Substitutions in an antibody Fv against Cmr5

The most distinctive residue at this site is a target arginine, sitting in a loop beside helices that mix acidic and hydrophobic side chains. The target is Cmr5, a CRISPR type III-B/RAMP module-associated protein from Aquificales. All structures and binding outcomes here are computed, and none has been measured.

Target sequence: MKTLEQERSNYAFKCISEIKELKDISFEKNASSLISKLGTLILTNGLGNTLAFLFAKGKDHHLEVIAIISNWLFRQEGQKEPGFKRDNVKNEIEKIMKKLVLDASVEQYMYYTEETLRLVNWLRRFSDAMLESGGENE

Starting Fv: VH: EVQLVQSGAEVKKPGSSVKVSCKASGYNITWNIIHWVRQAPGQGLEWIGEIDPDYGGTKYNQKFKDRATLTVDKSTSTAYMELSSLRSEDTAVYYCARSALFFISMGFYVWGQGTLVTVSS VL: DIQMTQSPSSVSASVGDRVTITCKASQSISDYLAWYQQKPGKSPKLLIYKTKKLRSGVPSRFSDSGSGTDFTLTISSLQPEDFATYFCQQTYSSPYTFGGGTKVEIK

Computed backbone of the complex, before any changes:
């Protein structure tokens, strides 16, 4: 049996490992740069506004971060469905935004925000250790 | 080194089944989606389906939904594709390939070497 | 299903020539398109994903353009190692369909 913190850290490691395995240095640098700012963006602007901003930007690393967060938040034990569905990405993100912004109770939104911040801490730790961050962040 | 290594070529009769294996090495198979794609001789590529090895969720091209079965054995890091009720038009090279869990838009960036399945009387 | 129509089916060209391959989707796929190179007896190799995103190690002579339904792959100066068959693939929605392929032959 694993604690939630262990599950969160294992998930973050899996996500960063996958980014590294793509062997796309430009994507690595962009993802690493975004992840390093993500906690501050959420604390300053709120989760919903941050995800809406990323969706509007729409580059691959923005969409990846939305997918990583959404898959974590909406995971369900024992289900054979992911928390984030890859087909028709625009439609899926719209559904996610509805769940987070329009349909969530105050308690759910606070939970999503806190859980996201805990995940982002692990993403930043692994990103700093494993991904390329030179040039663009120097 | 990340690799997908497939089982050897097979010769089958119409009406039978084939099960092709795809062993992952150099990474944890549960970190990626495994896709199956086929290529008839001299023809293009056709997507059969995918499996998420972590929780076993599958998605099939509707053309194959009733005949194809995708599975994973986590203990051996091996994915399997079984195709039943074989016909001569199923003669093809069958590939396994991996995509990112959330980055299907990134394409299939690791491919197995292919497995020739020949269906003949 | 999203149909991918690729042309030409083959092209013969000399080293140094510019080669252009087109791929047309039956409906909009935004920029969710990948290009693969396949050499005889080998599995496909991913060159470009999500239009204009060249994988590390792929020569800069490979480029693509397009959005929506009409896409092109260009090899600006053909080299002997570029003899291969090229496939497009839409990565927008399952089933993730491929174009019919374009065989590039060196004269």

Binder residues are marked HC (heavy chain) or LC (light chain), and unmarked residues belong to the target. Numbering runs sequentially along each chain, without an antibody scheme. Each design is built from, and compared with, the best so far, called the parent sequence.

With HC Phe102 to Met and LC Arg55 to Leu, interaction with the target is predicted to be about unchanged. In CDR-H3, the ring lies against Tyr11, Glu64, Ile68 and Asn71, whereas methionine only grazes Glu64, Asn71 and Arg86. The CDR-L2 substitution gives up faint contact with Leu22 and Lys23. New packing of HC Ile104 against Asp60 and Glu64 may offset the losses. Neither substitution is kept.

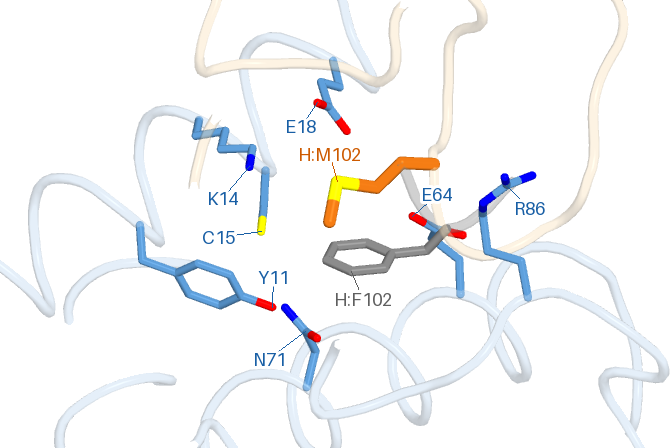
HC Phe102 to Met near Tyr11, Glu64 and Asn71, with the old side chain gray, the new one orange and target residues blue. Each close-up shows one of several predicted models, with close polar atoms joined by dashes; a bond that most other predictions lack is treated as absent in the text.

In silico, HC Ala100 to Leu improves affinity over the parent sequence. This CDR-H3 alanine touches Glu18, while leucine reaches Glu21 and Leu22. The larger hydrophobic side chain probably covers more of the helix, outweighing some packing lost elsewhere. This design becomes the parent sequence.

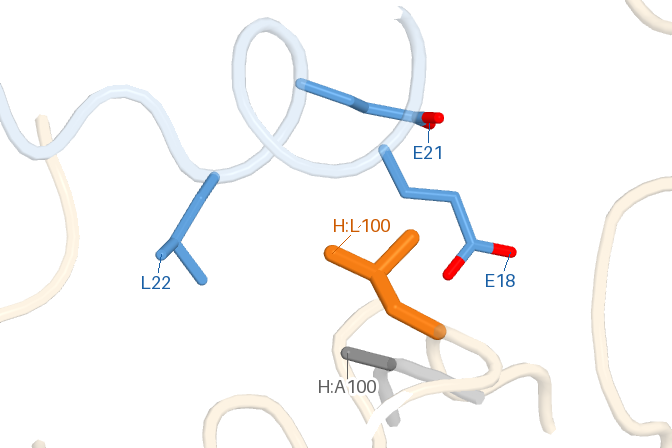
HC Ala100 to Leu beside Glu18, Glu21 and Leu22.

Given HC Glu50 to Gln, binding is expected to fall far short of the parent sequence. The CDR-H2 glutamate forms a salt bridge with Arg86, but glutamine finds no lasting contact, and the pose shifts. The two side chains are nearly the same size, so the missing charge is the likely cause. Glutamate stays.

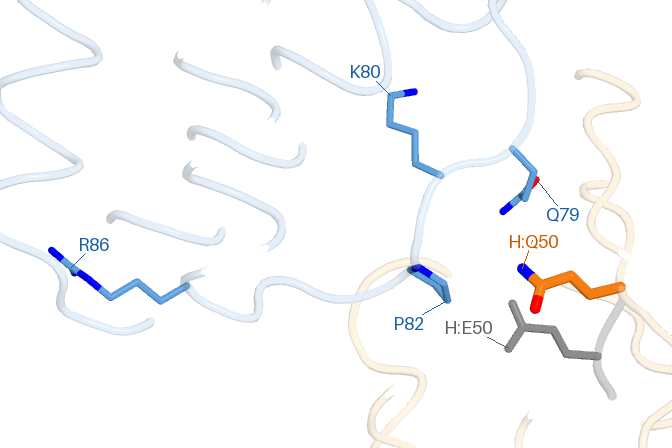
HC Glu50 to Gln near Pro82 and Arg86.

With HC Trp31 to Tyr and HC Phe103 to Ile, the modelled interaction is favoured. In CDR-H1, contact moves from Phe13 to Lys14. In CDR-H3, phenylalanine rests against Ala67 and Arg86, whereas isoleucine nestles among Leu63, Glu64, Ala67, Phe84 and Val89. Its backbone and that of HC Phe102 gain hydrogen bonds to Glu64. The compact, branched side chain may let the loop seat better, though neither substitution is tested alone. Both are carried forward.

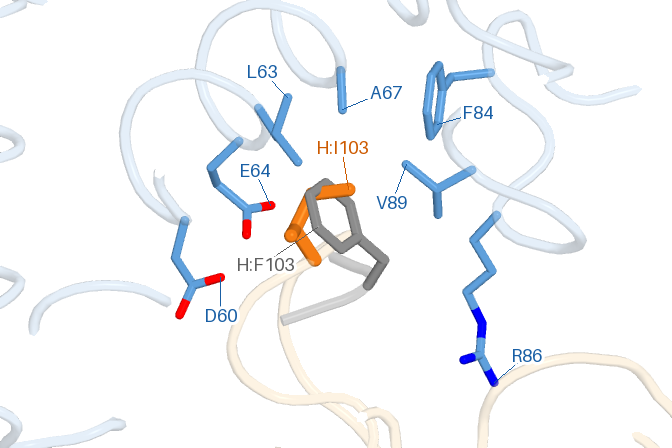
HC Phe103 to Ile among Leu63, Glu64, Ala67, Phe84 and Val89.

For HC Met106 to Glu with HC Tyr109 to Ala, computed affinity declines. In CDR-H3, methionine lies along Arg86 and tyrosine covers Leu22. Afterwards the glutamate sits against Leu22 and the alanine has no stable contact. Trading an aromatic ring for a carboxylate beside a leucine is plausibly costly, but either change could be responsible. The parent sequence stands.

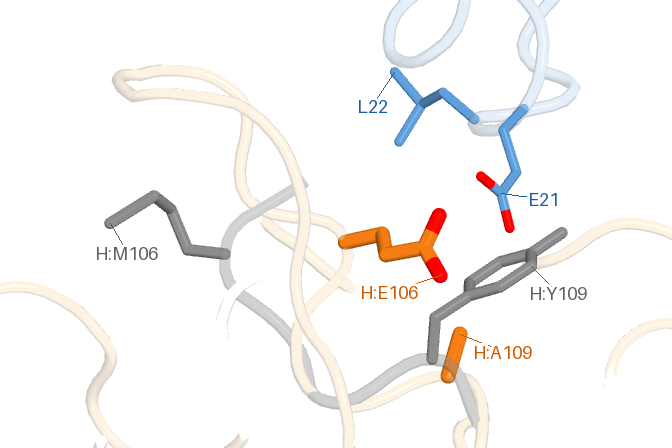
HC Met106 to Glu and HC Tyr109 to Ala near Glu21 and Leu22, with the old binder laid onto the new pose.

Given LC Ser93 to Asp, the design is expected to bind about as well as the parent sequence. The CDR-L3 serine only brushes Asp87 and Asn88. Aspartate makes fuller contact with Asp87 but brings like charges together, and the effects may cancel. Serine is retained.

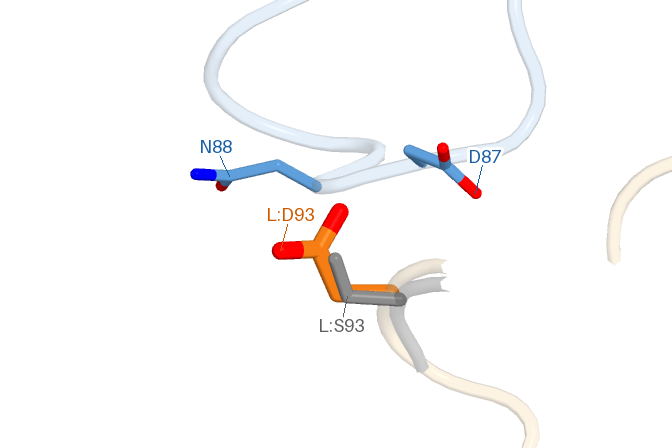
LC Ser93 to Asp beside Asp87 and Asn88.

LC Tyr92 to Gln with LC Ser93 to Lys leaves the predicted interaction essentially unaffected. Glutamine loses the ring's packing against Asn88 but keeps the backbone-to-backbone hydrogen bond, which needs no particular side chain. Lysine, like serine, only skims Asp87 and Asn88, forming no salt bridge. Neither is adopted.

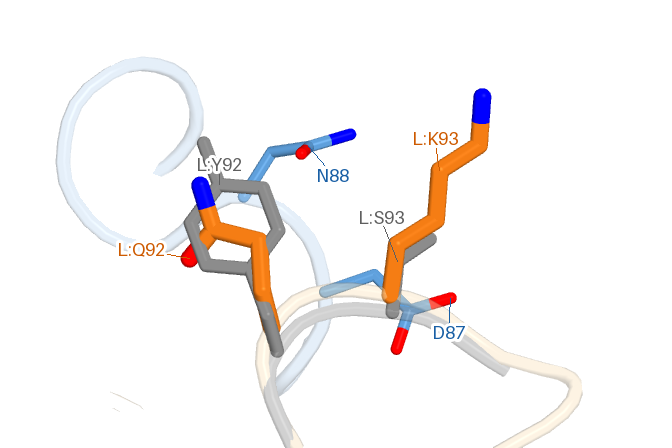
LC Tyr92 to Gln and LC Ser93 to Lys beside Asp87 and Asn88.

In silico, HC Ser99 to Glu with HC Leu100 to Lys lowers affinity. Serine has no regular partner, while the new glutamate forms a salt bridge with Arg86. Lysine replaces leucine's packing across Glu18, Glu21 and Leu22 with contact centred on Glu21, including a salt bridge and a hydrogen bond to that residue's backbone. The new ion pairs may not repay the lost hydrophobic contact and the cost of stripping water from charges. Both substitutions are dropped.

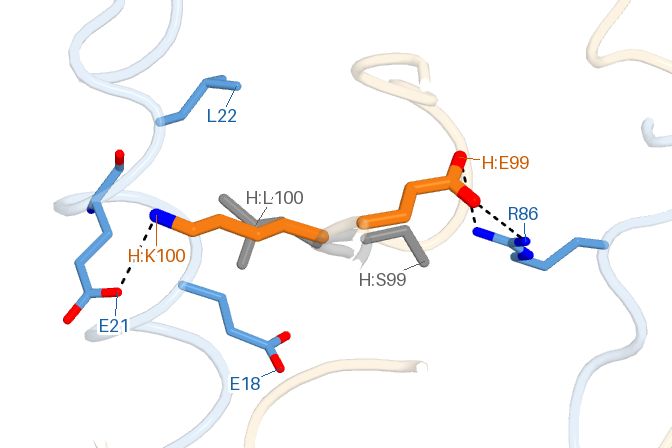
HC Ser99 to Glu and HC Leu100 to Lys with Glu18, Glu21, Leu22 and Arg86.

Given HC Ile103 to Pro and HC Ile104 to Arg, binding is expected to be far weaker. In the parent sequence, HC Ile103 fills the patch around Ala67 and Phe84, HC Ile104 meets Leu22, Phe27 and Asp60, and both backbones hydrogen bond to Glu64. The variant cannot be placed reliably, so its contacts are unknown. Proline lacks a backbone NH and arginine brings charge to a largely hydrophobic spot, either of which could unseat the loop. Both isoleucines stay.

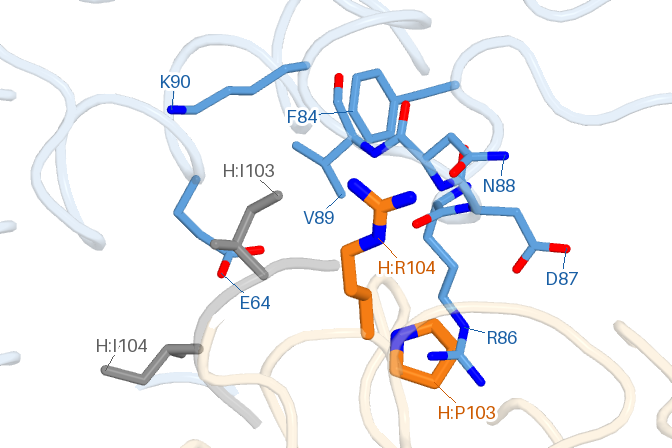
HC Ile103 to Pro and HC Ile104 to Arg, laid onto the earlier pose near Glu64, Phe84 and Val89.

With HC Ile103 to Gly and LC Tyr92 to Lys, the modelled interaction is strongly disfavoured. Glycine loses isoleucine's packing and the Glu64 hydrogen bond, leaving only glancing contact with Phe84, Arg86 and Val89. Lysine loses the backbone bond to Asn88 and hardly reaches Arg86 and Asp87. Vacating the hydrophobic patch is a likely cause, although the lysine may contribute. The parent sequence is unchanged.

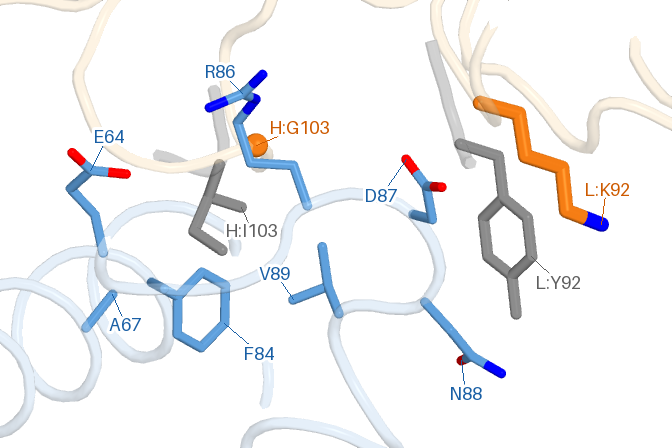
HC Ile103 to Gly and LC Tyr92 to Lys with Glu64, Phe84, Asn88 and Val89.

For LC Ser94 to Tyr, computed affinity is on par with the parent sequence. Serine hydrogen bonds to Asp87 through both side chain and backbone. Tyrosine keeps the backbone bond and leans against Arg86 and Asp87, while LC Tyr96 loses its own bond to Asp87. This looks like an even trade of polar contact for packing, and it is not kept.

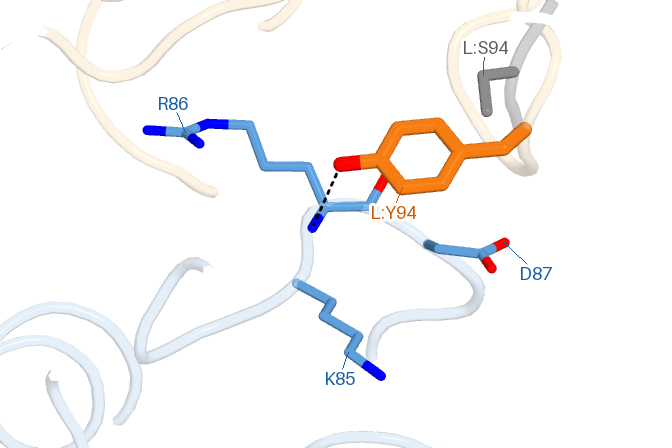
LC Ser94 to Tyr beside Lys85, Arg86 and Asp87.

Given HC Asn32 to Gly and LC Tyr92 to Leu, the design is expected to surpass the parent sequence in binding. In CDR-H1, asparagine's hydrogen bond to Glu18 gives way to one from the glycine backbone. Leucine keeps the backbone bond to Asn88 without the ring's packing. Elsewhere, HC Tyr31 gains contact with Ser17 and HC Asp54 pairs with Lys14. Glycine may let its loop approach the helix more closely, but those same gains accompany the neutral design containing LC Gln92, so the contacts do not settle the cause. Both substitutions enter the parent sequence.

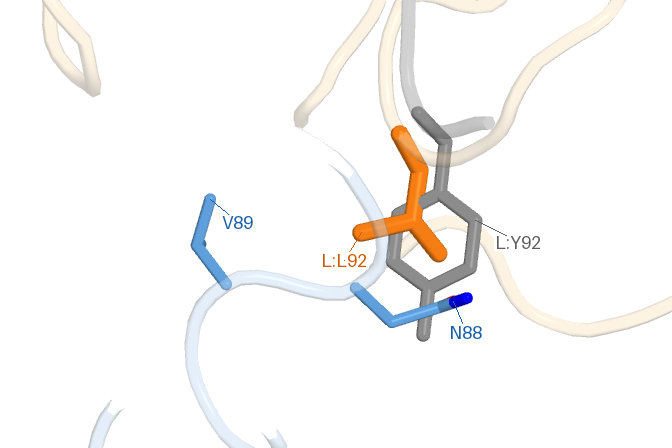
LC Tyr92 to Leu beside Asn88 and Val89.

With HC Ile104 to Leu, the predicted interaction is much the same. Both isomers touch Leu22, Phe27 and Asp60 and keep the backbone bond to Glu64, suggesting that branching matters little here. Isoleucine remains.

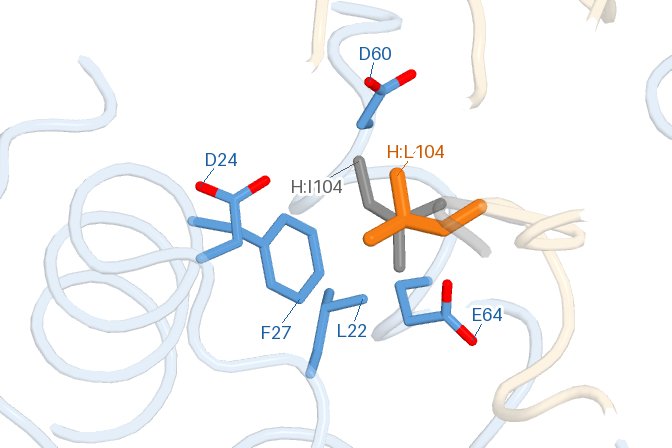
HC Ile104 to Leu among Leu22, Phe27, Asp60 and Glu64.

In silico, HC Ser105 to Gly with LC Tyr49 to Phe reduces affinity. Glycine gives up serine's contact with Leu22. The framework phenylalanine still meets Leu22 but lacks the hydroxyl that bonds to Asp24. HC Leu101 also loses contact with Glu18 and Ile19. The missing hydrogen bond, a looser CDR-H3, or both could explain the decline, and neither substitution is kept.

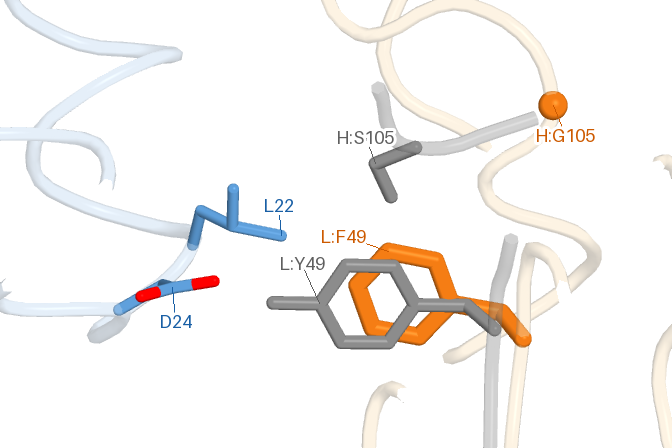
HC Ser105 to Gly and LC Tyr49 to Phe near Leu22 and Asp24.

The best design overall carries HC Trp31 to Tyr, HC Asn32 to Gly, HC Ala100 to Leu, HC Phe103 to Ile and LC Tyr92 to Leu. It is predicted to bind far better than the starting Fv, with a confidently modelled interface.

Final Fv: VH: EVQLVQSGAEVKKPGSSVKVSCKASGYNITYGIIHWVRQAPGQGLEWIGEIDPDYGGTKYNQKFKDRATLTVDKSTSTAYMELSSLRSEDTAVYYCARSLLFIISMGFYVWGQGTLVTVSS VL: DIQMTQSPSSVSASVGDRVTITCKASQSISDYLAWYQQKPGKSPKLLIYKTKKLRSGVPSRFSDSGSGTDFTLTISSLQPEDFATYFCQQTLSSPYTFGGGTKVEIK

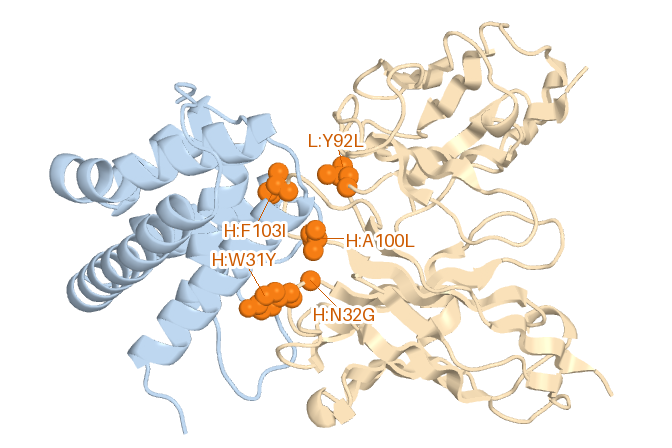
The whole final complex, with the target pale blue, the binder pale orange and side chains that differ from the start as orange spheres.

For this target, the predictions favour a hydrophobic CDR-H3 whose backbone can hydrogen bond to Glu64. That means leucine at HC 100 against the helix bearing Glu18 and Glu21, isoleucine at HC 103 among Leu63, Ala67, Phe84 and Val89, and isoleucine or leucine at HC 104 by Leu22 and Phe27. Around this core, they favour HC Tyr31 and HC Gly32 near Glu18, and keeping HC Ser105, HC Met106, HC Tyr109 and LC Tyr49, though all that evidence comes from paired substitutions. Glutamate is strongly preferred to glutamine at HC 50, even though its Arg86 salt bridge is not among the final model's contacts.

CDR-L3 holds Asp87 and Asn88 partly through its backbone and tolerates several side chains at LC 92 to 94. The changes to avoid, judging by the designs predicted to bind worse, are neutralising HC Glu50, putting proline or glycine at HC 103, and replacing hydrophobic CDR-H3 residues with charged ones, even where a new salt bridge appears.